# Antibody Fv design against the Ulvibacterium marinum YCII-related domain-containing protein

Target, the YCII-related domain-containing protein of Ulvibacterium marinum: MGTKSVPIILLILFFIKPRLKNIKMEFILIVKSKGVEPTSQDMQKLLQNYTPWMQLYTDSGNYVAGSPFRKDGALLTKKGECSLNGNFLKGANLITGYIHLVAESLDAAIQITNECPLLEFNTIVVMPILEMK

Starting Fv, with VH and VL each numbered sequentially: VH: EVQLVESGGSVVQPGRALRLSCAASGIGIIIFDMYWVRQAPGKGLEWLGVITHGRGRTYYADSVKGRFTISRDNSKNTLYLQMNSLRIEDTAVYYCAKAGFGFFGSPHALDVWGQGTTVTVSS VL: QSVLTQPRSVSGSPGQSVTISCTGTSSDVSILDYLSWYQQHPGKAPKFMIYDVTKRASGVPDRFSGSKSGNTASLIISGLQAEDEADYYCSSLLDNNRIVFGGGTQLTVL

Here is the predicted structure of the unmutated complex.
């Protein structure tokens, strides 16, 4: 075993095993406001519940990244038709941010999202990203 | 309810290294962008860097880039600032600060600050 | 390197109103939509006062207000009180991950 080569079967199993466990899909979660801001008490509860959710899914590798959006967006409906600072920048159904997840399936991504405390004050759309290889 | 407490400030000679800690209580810091800010004697506030939420990416002011490293231990709920190759001009009070929760607040506003820890670099 | 410019000092008498300005050097006035204000008494940590130009932090009296016009944001303190004597810093985005502070303004209550 010292300087001897590892049998090809053992090398194949070694590489196949990690690769099979690491096959995952990517998802974009689109966070949309319900139009109601949390009270201070609601915010405290939300943050207390969000911490273990974030810890769990950051440690597992499912949570990749996320960010709120700036408030200075635009809506373009056709060439030359651009709307700034309209109602789409406020209130209900406003897209307020995104989360990037990696999960084994859509069902897994839905389960992770269903546990997310942001759902109390937001609607979240879970979209699988089409893998183009 | 959320508290940040810095520690590790001391008097050191130029060229030496020092590590500062920022212990958080009342909330898990994994969900926030966490900042280091310093204030030299008689001077204003200077942003030093940030580590973003989750596993985190780090960004630094040009004045400390390459010498300072921000890290976070989420299991200890503690933020760190590793300061290498210290200079006399690094003499300051060092604060850690927490950004607001981005989906419901302003992630660019520093809503909770520690009381600071003093670093003096002198020969 | 001061992206945000504040006057070095302002003063006022108790009961009066004072305004502390914070002027950006960029023509992109939308960056000021994320402007925050902090109060710092001597020997103390900065205290979070105003965010998003006009919104007061929890527990901040409504005699503190913020506004902006063009490339200048303002902190307005009405009904000035002795305890308002402090240094005031504005802060805004430099980019998505970096912030910048103004140089600070020393408010003296006469």
């Amino acid at each position: 075993m010292g300087t001897k080569s590892v049998p090809i079967i053992l090398l194949i199993l070694f590489f196949i095993k990690p690769r099979l466990k690491n096959i995952k899909m990517e998802f974009i979660l689109i966070v949309k406001s319900k139009g109601v801001e949390p009270t201070s008490q609601d915010m405290q509860k939300l943050l207390q519940n969000y911490t273990p959710w974030m810890q769990l899914y950051t440690d597992s590798g499912n949570y990749v990244a996320g960010s709120p959006f700036r408030k200075d967006g635009a809506l373009l409906t056709k060439k030359g038709e651009c709307s700034l600072n309209g109602n789409f920048l406020k209130g209900a159904n406003l897209i307020t941010g995104y989360i990037h997840l990696v999960a084994e399936s859509l069902d897994a991504a839905i389960q992770i999202t269903n546990e997310c405390p942001l759902l109390e004050f937001n609607t979240i759309v879970v979209m699988p990203i089409l893998e183009m290889k | 309810e959320v508290q940040l407490v810095e520690s590790g400030g001391s008097v050191v000679q130029p060229g030496r290294a020092l590590r500062l800690s920022c212990a958080a209580s009342g909330i898990g810091i994994i969900i926030f962008d966490m900042y280091w800010v310093r204030q030299a004697p008689g001077k204003g506030l200077e942003w030093l860097g940030v580590i973003t939420h989750g596993r985190g990416r780090t960004y630094y002011a040009d004045s400390v880039k390459g010498r300072f490293t921000i890290s976070r231990d989420n299991s200890k709920n503690t933020l760190y600032l590793q300061m290498n190759s210290l200079r006399i001009e690094d003499t300051a009070v060092y604060y850690c600060a927490k950004a607001g929760f981005g989906f419901f607040g302003s992630p660019h506003a520093l809503d909770v600050w520690g009381q600071g820890t003093t670093v003096t670099v002198s020969s | 390197q001061s992206v945000l410019t504040q006057p070095r000092s302002v003063s006022g008498s108790p009961g009066q109103s004072v305004t502390i300005s914070c002027t950006g050097t960029s023509s992109d006035v939308s960056i000021l939509d994320y402007l925050s204000w902090y109060q710092q008494h001597p020997g103390k940590a900065p205290k979070f006062m105003i965010y998003d130009v006009t919104k007061r932090a929890s527990g901040v009296p409504d005699r503190f207000s913020g506004s902006k016009s063009g490339n200048t944001a303002s902190l307005i303190i009405s009904g000035l009180q002795a305890e308002d004597e402090a240094d005031y810093y504005c802060s805004s985005l430099l980019d998505n991950n970096r912030i910048v502070f103004g140089g600070g303004t020393q408010l003296t209550v006469l």

All structures and effects described here come from computation and not from experiment.

Step 1. Once VH F103W is in the sequence, predicted affinity is higher. VH F103, in CDR-H3, packs against target V31, S67, G97 and L118. Tryptophan keeps these and extends to P68, Y98 and I99, although VH P107 loses its own contact with P68. The larger ring probably covers this mostly nonpolar strand surface more completely. This design becomes the reference.

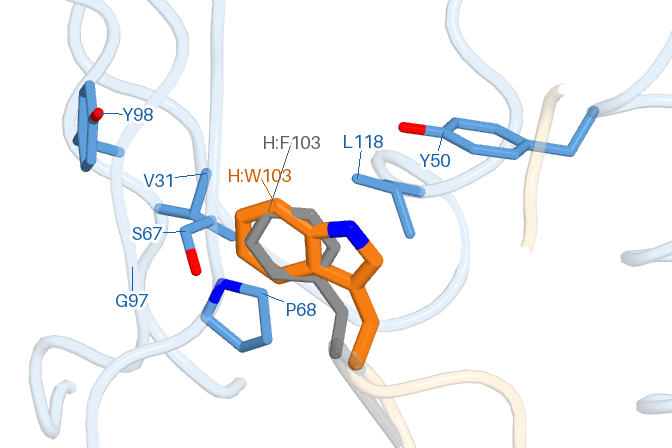
VH F103W, with the old side chain in gray, the new one in orange, and target residues including V31, P68, Y98 and L118 in blue. Dashes in these pictures mark polar contacts in a single prediction; the description keeps to bonds found in a majority of the models.

Step 2. VH G54S/F101S weakens predicted binding to the target. VH F101, in CDR-H3, lies against target L46, L47, Y50 and L118, whereas serine only grazes P68. In CDR-H2, VH S54 loses the faint contacts that glycine had. The binder shifts, and VH I30 leaves target M54, Q55 and T58. Removing a ring from a hydrophobic patch is the likely cost, but the substitutions are not tested apart. Neither is kept.

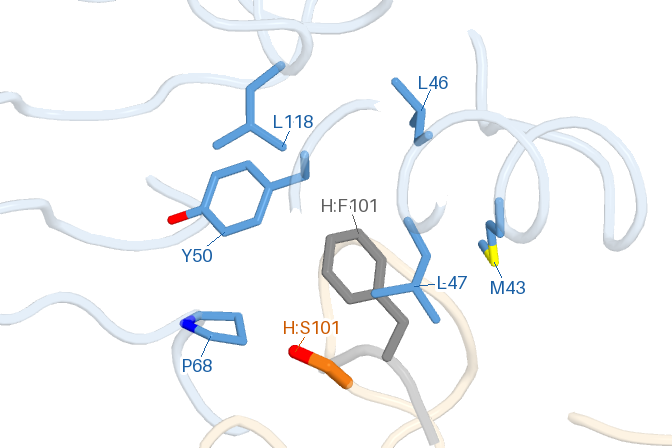
VH F101S beside target L46, L47, Y50, P68 and L118.

Step 3. It would seem that VH I30Q/I31L leaves predicted affinity much lower. In the reference these CDR-H1 isoleucines follow a target helix, VH I30 on M54, Q55 and T58 and VH I31 on L47, Y50, T51 and M54. The variant cannot be placed reliably, so its contacts are unknown. Added polarity at one position or altered branching at the other may spoil the fit. The reference stands.

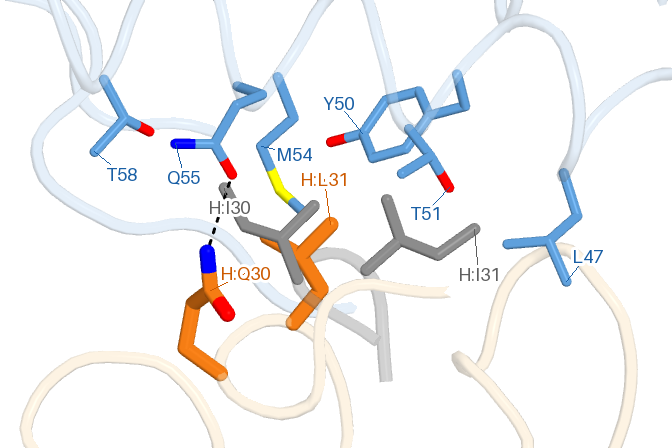
VH I30Q/I31L with target L47, Y50, T51, M54, Q55 and T58.

Step 4. VH W103L with VL N96F is a heavy loser for predicted binding. VH L103 retains only target S67 and I99 from the broad surface that tryptophan covers. In CDR-L3, VL N96 just brushes target R70, and phenylalanine finds no lasting partner. The reduced CDR-H3 coverage is the more plausible cause, and both substitutions are dropped.

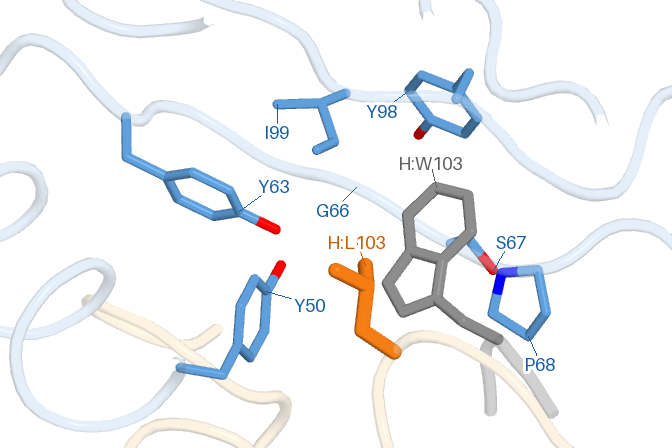
VH W103L near target S67, P68, Y98 and I99, with the old binder overlaid on the new pose.

Step 5. With VH I27V, predicted binding stays about where it was. The CDR-H1 isoleucine touches target L47, and the shorter valine makes no stable contact. This suggests that the contact contributes little. The reference keeps isoleucine.

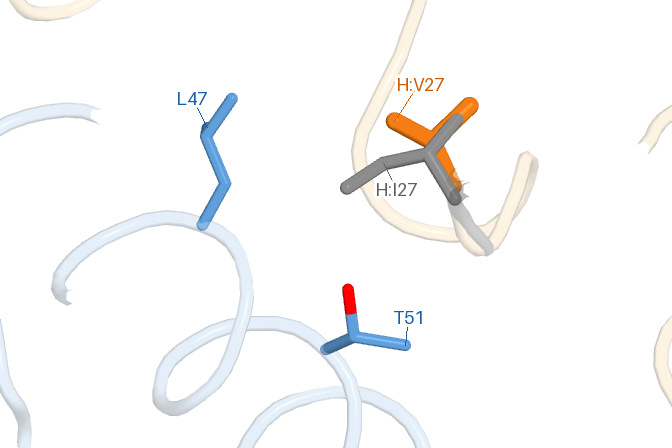
VH I27V next to target L47 and T51.

Step 6. Once VH G54D/W103F and VL D95L/N96D are in the sequence, expected affinity is much lower. VH F103 picks up target T96 but gives up Y98 and I99. VH D54 and VL L95 make only glancing contacts, and VL D96 has no consistent partner. CDR-H1 also loses packing on target L47, Q55 and T58. Reversing step 1 probably contributes, though the other substitutions may share the blame. None is carried forward.

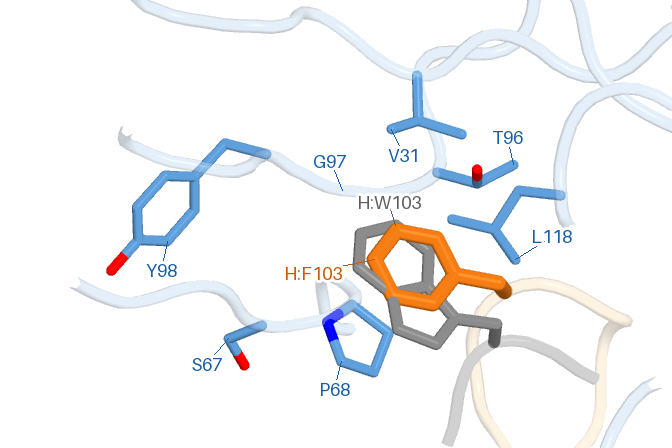
VH W103F among target V31, S67, P68, T96, G97, Y98 and L118.

Step 7. VH W103Q with VL Y34R greatly weakens modelled binding. No dependable pose emerges. Glutamine replaces the large ring with a flexible polar side chain. In CDR-L1, VL Y34 packs against target R70 and hydrogen-bonds to the K71 backbone, so arginine would bring a positive charge beside these basic residues. Either could be harmful, and the reference is unchanged.

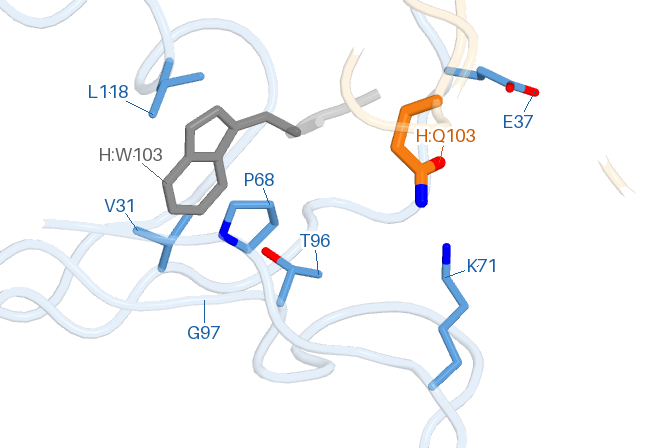
VH W103Q with target V31, P68, T96, G97 and L118, the variant superimposed on the earlier design's pose.

Step 8. VH F32V appears to leave predicted affinity roughly where it was. Valine loses the contact that this CDR-H1 phenylalanine makes with target L47, and VH F101 lets go of L46. Meanwhile the VH G28 backbone gains a hydrogen bond to target T51, which may compensate. The ring seems dispensable, but with no gain the substitution is not adopted.

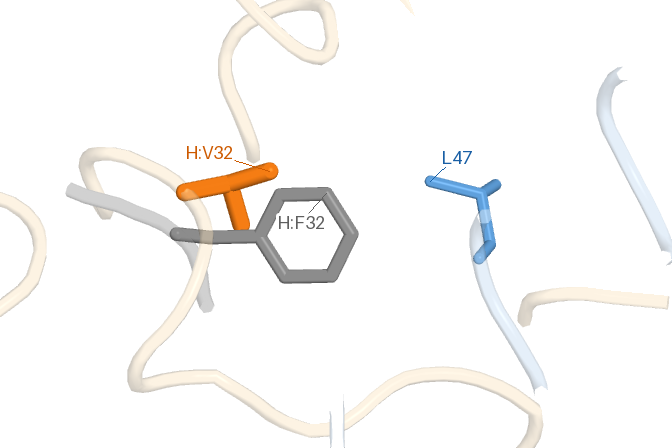
VH F32V beside target L47.

Step 9. VL N96L counts as a loser for predicted binding. Asparagine and leucine both only skim target R70. Elsewhere VH I31 loses target L47, while VH H53, VL Y34 and the VL D95 backbone gain contacts. These mixed changes do not explain the decline. Asparagine stays.

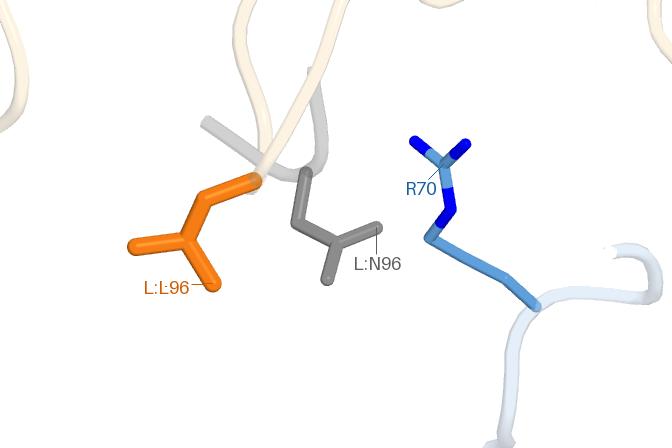
VL N96L beside target R70.

Step 10. When it comes to VH F32K/F101T, computed binding gets much worse. Both phenylalanines rest on target L47, and VH F101 also covers L46, Y50 and L118. The variant has no trustworthy placement. Step 8 suggests that the ring at VH 32 can be spared, so the likelier problems are a charge near this nonpolar patch, the small polar residue at VH 101, or both. The pair is discarded.

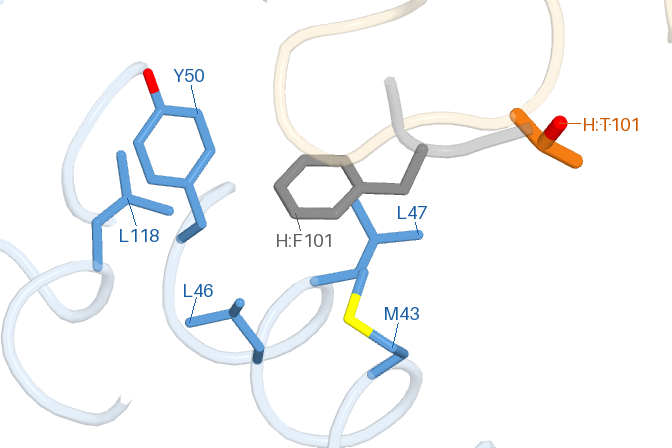
VH F101T with target M43, L46, L47, Y50 and L118.

Step 11. Once VH F104E and VL S30R are in the sequence, predicted affinity is lower. VH F104, in CDR-H3, sits against target P38, M43, L46 and F121. Glutamate keeps P38 and M43 and hydrogen-bonds to N122, but loses L46 and F121. In CDR-L1, VL R30 packs against target D72, which serine only approaches. The new contacts apparently do not repay the loss of a ring from hydrophobic surroundings. The reference stands.

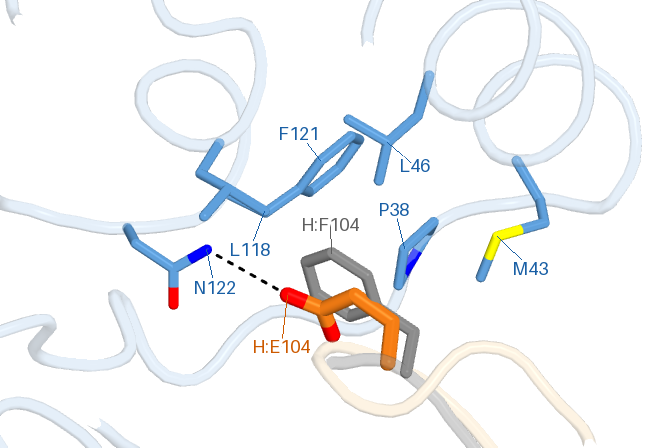
VH F104E among target P38, M43, L46, F121 and N122.

Step 12. VH I30Y with VL L94G strengthens predicted binding to the target. VH I30 packs on target M54, Q55 and T58, whereas tyrosine hydrogen-bonds to Q55 and D59 and lies against T58 and D59. In CDR-L3, VL L94 has no regular contact, and glycine comes lightly against target R70. The binder repositions, with VH I27 moving from target L47 to T51 and VH I31 trading L47 and Y50 for T58. Tyrosine may suit this more polar stretch, or glycine may let the light chain settle differently. Both enter the reference.

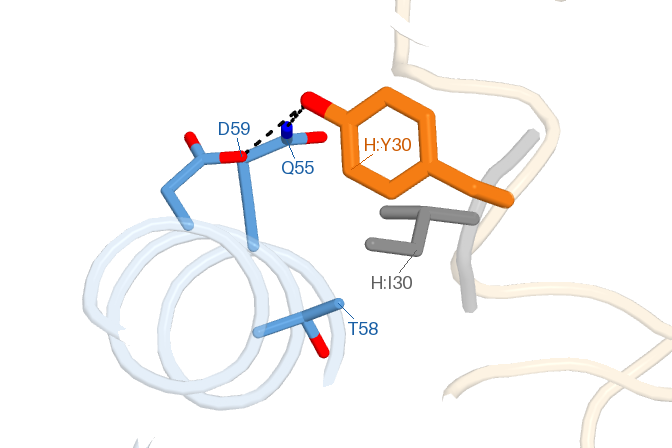
VH I30Y near target Q55, T58 and D59, with the old binder overlaid on the new pose.

Step 13. It would seem that VH I27A/H53L/W103I/F104W leaves expected affinity far lower. In the reference, VH I27 touches target T51, and VH H53 in CDR-H2 hydrogen-bonds to Y63 and the G66 backbone. VH W103 covers its strand surface and bonds to target Y50, while VH F104 meets M43, L46, L47 and Y50. The variant's position is too uncertain to read contacts from. Leucine cannot make the histidine's hydrogen bonds, and both CDR-H3 side chains change size, so several causes are possible. Nothing is kept.

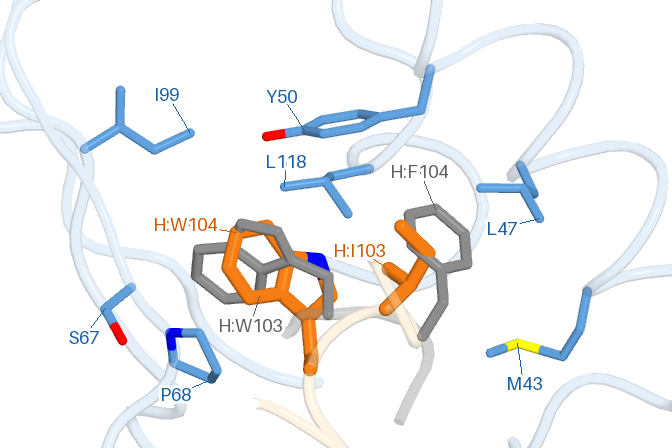
VH W103I/F104W with target M43, L47, Y50, P68, I99 and L118, the variant superimposed on the earlier design's pose.

Step 14. VH Y30I/H53Q/R57Y/P107G is a winner for predicted binding. The restored VH I30 gives up tyrosine's hydrogen bonds and packs on target M54 and Q55. VH Q53 keeps the bond to the target G66 backbone but loses Y63. VH Y57, in CDR-H2, lightly touches target V64 and A65, where arginine had no firm contact. VH 107 stays off the target as either proline or glycine, so any effect there is probably on CDR-H3 shape. The pose moves again, returning VH I27 to target L47 and VH I31 to L47 and Y50. No single substitution can be credited, and the whole set joins VL G94 in the reference.

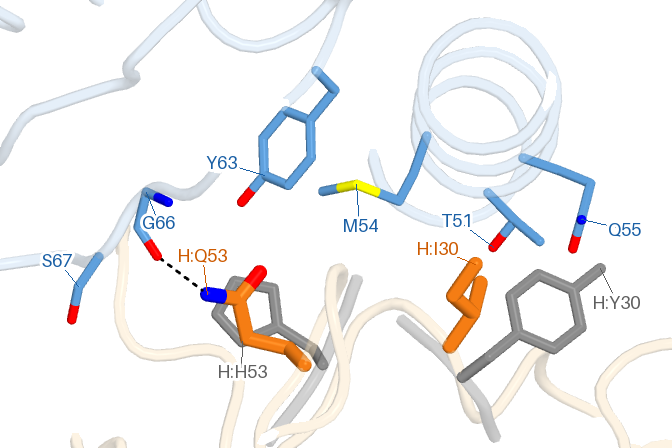
VH Y30I/H53Q near target M54, Q55, Y63 and G66, with the old binder overlaid on the new pose.

Step 15. With VH F101L/F104M, modelled binding gets much worse. VH L101 holds target L47 and Y50 but loses L46 and L118, and VH M104 holds P38, M43 and L46 but loses F121. VH I31 also leaves target L47, and VL L93 leaves R70. Both replacements are nonpolar, which suggests that ring size and shape matter as well as hydrophobicity. The phenylalanines stay.

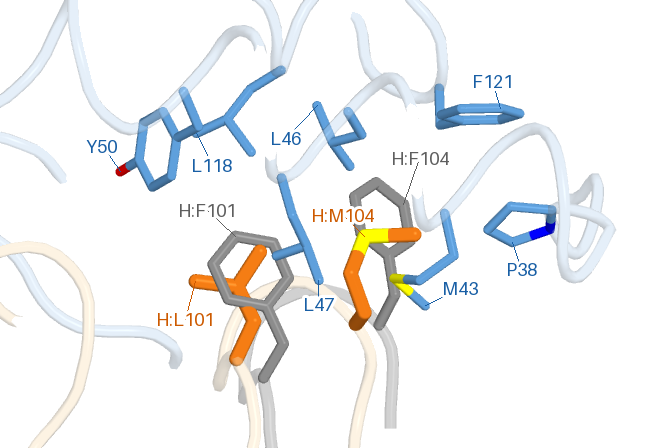
VH F101L/F104M among target P38, M43, L46, L47, Y50, L118 and F121.

Step 16. Once VH R55I/F101S and VL Y34F/D52L are in the sequence, predicted affinity is far lower. In the reference, VH R55 in CDR-H2 hydrogen-bonds to the target V64 backbone. VL Y34 packs along target R70, K71 and D72, bonding to the K71 and D72 backbone and the D72 side chain. VL D52, in CDR-L2, forms a salt bridge with target K71. The substitutions remove the polar groups of these binder side chains along with the VH F101 ring, and no convincing pose results. Their shares of the loss are unknown, and all are dropped.

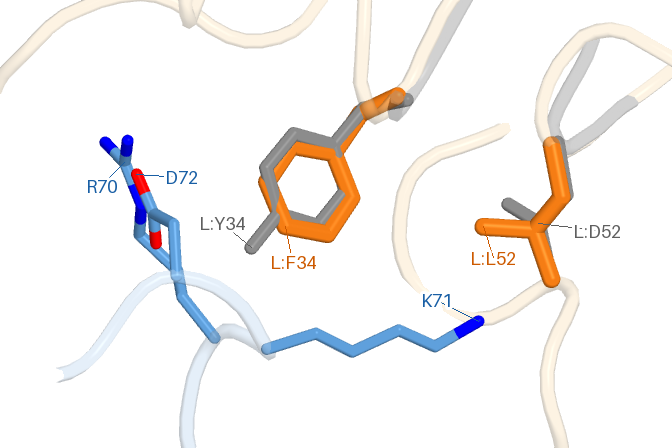
VL Y34F/D52L with target R70, K71 and D72, the variant superimposed on the earlier design's pose.

Step 17. VH G54D with VL S30F/Y34L/D52E weakens expected binding. VL L34 keeps only packing on target D72, without tyrosine's hydrogen bonds, and VL F30 loses serine's slight contact with D72 and N85. VL E52 preserves the salt bridge to target K71. VH D54 bonds to the target G66 backbone and packs on S67, beyond glycine's reach, while CDR-H1 loses contacts with Q55 and L47. Losing the tyrosine is a plausible but unisolated cause. The reference is retained.

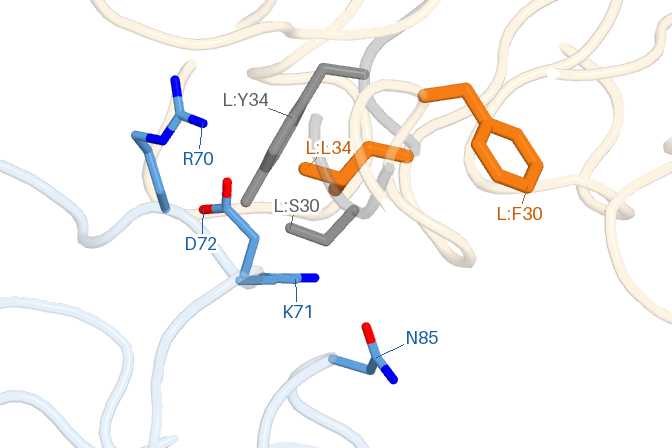
VL S30F/Y34L near target R70, K71, D72 and N85.

The best design overall is that of step 14, which carries VH H53Q/R57Y/F103W/P107G and VL L94G. Its interface is modelled with confidence, and it is predicted to bind far better than the starting Fv.

Final Fv: VH: EVQLVESGGSVVQPGRALRLSCAASGIGIIIFDMYWVRQAPGKGLEWLGVITQGRGYTYYADSVKGRFTISRDNSKNTLYLQMNSLRIEDTAVYYCAKAGFGWFGSGHALDVWGQGTTVTVSS VL: QSVLTQPRSVSGSPGQSVTISCTGTSSDVSILDYLSWYQQHPGKAPKFMIYDVTKRASGVPDRFSGSKSGNTASLIISGLQAEDEADYYCSSLGDNNRIVFGGGTQLTVL

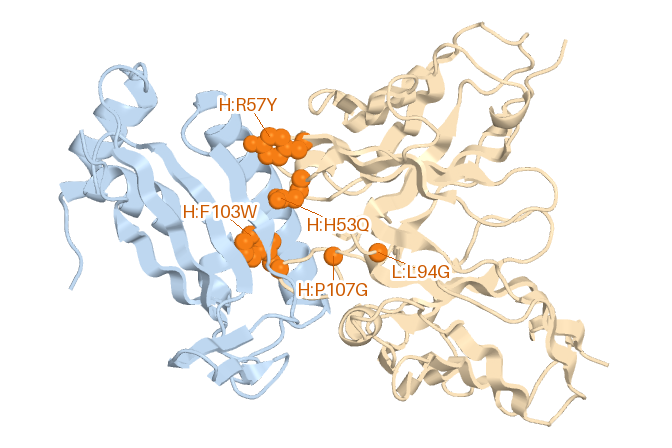
The final complex, with the target in pale blue, the binder in pale orange and side chains that differ from the start as orange spheres.

The predictions favor an aromatic CDR-H3 at the core of the interface. Tryptophan at VH 103, the only gain isolated by a single substitution, covers target V31, S67, P68, G97, I99 and L118. Phenylalanine is favored at VH 101, against target L46, L47, Y50 and L118, and at VH 104, against P38, M43, L46 and F121. Along the target helix from L47 to Q55, the best design uses isoleucine at VH 30 and 31. Tyrosine is also workable at VH 30, and VH 27 and 32 each tolerate valine.

Around this core, the predictions favor polar partners: side chains at VH 53 and 55 that can hydrogen-bond to the target backbone at G66 and V64, tyrosine at VL 34 for the target's R70 to D72 loop, and an acidic residue at VL 52 for K71. These preferences are less certain because the positions change only in combinations. The predictions argue against leucine at VL 96, against removing the VL 34 tyrosine, and above all against smaller, polar or charged replacements for the CDR-H3 rings.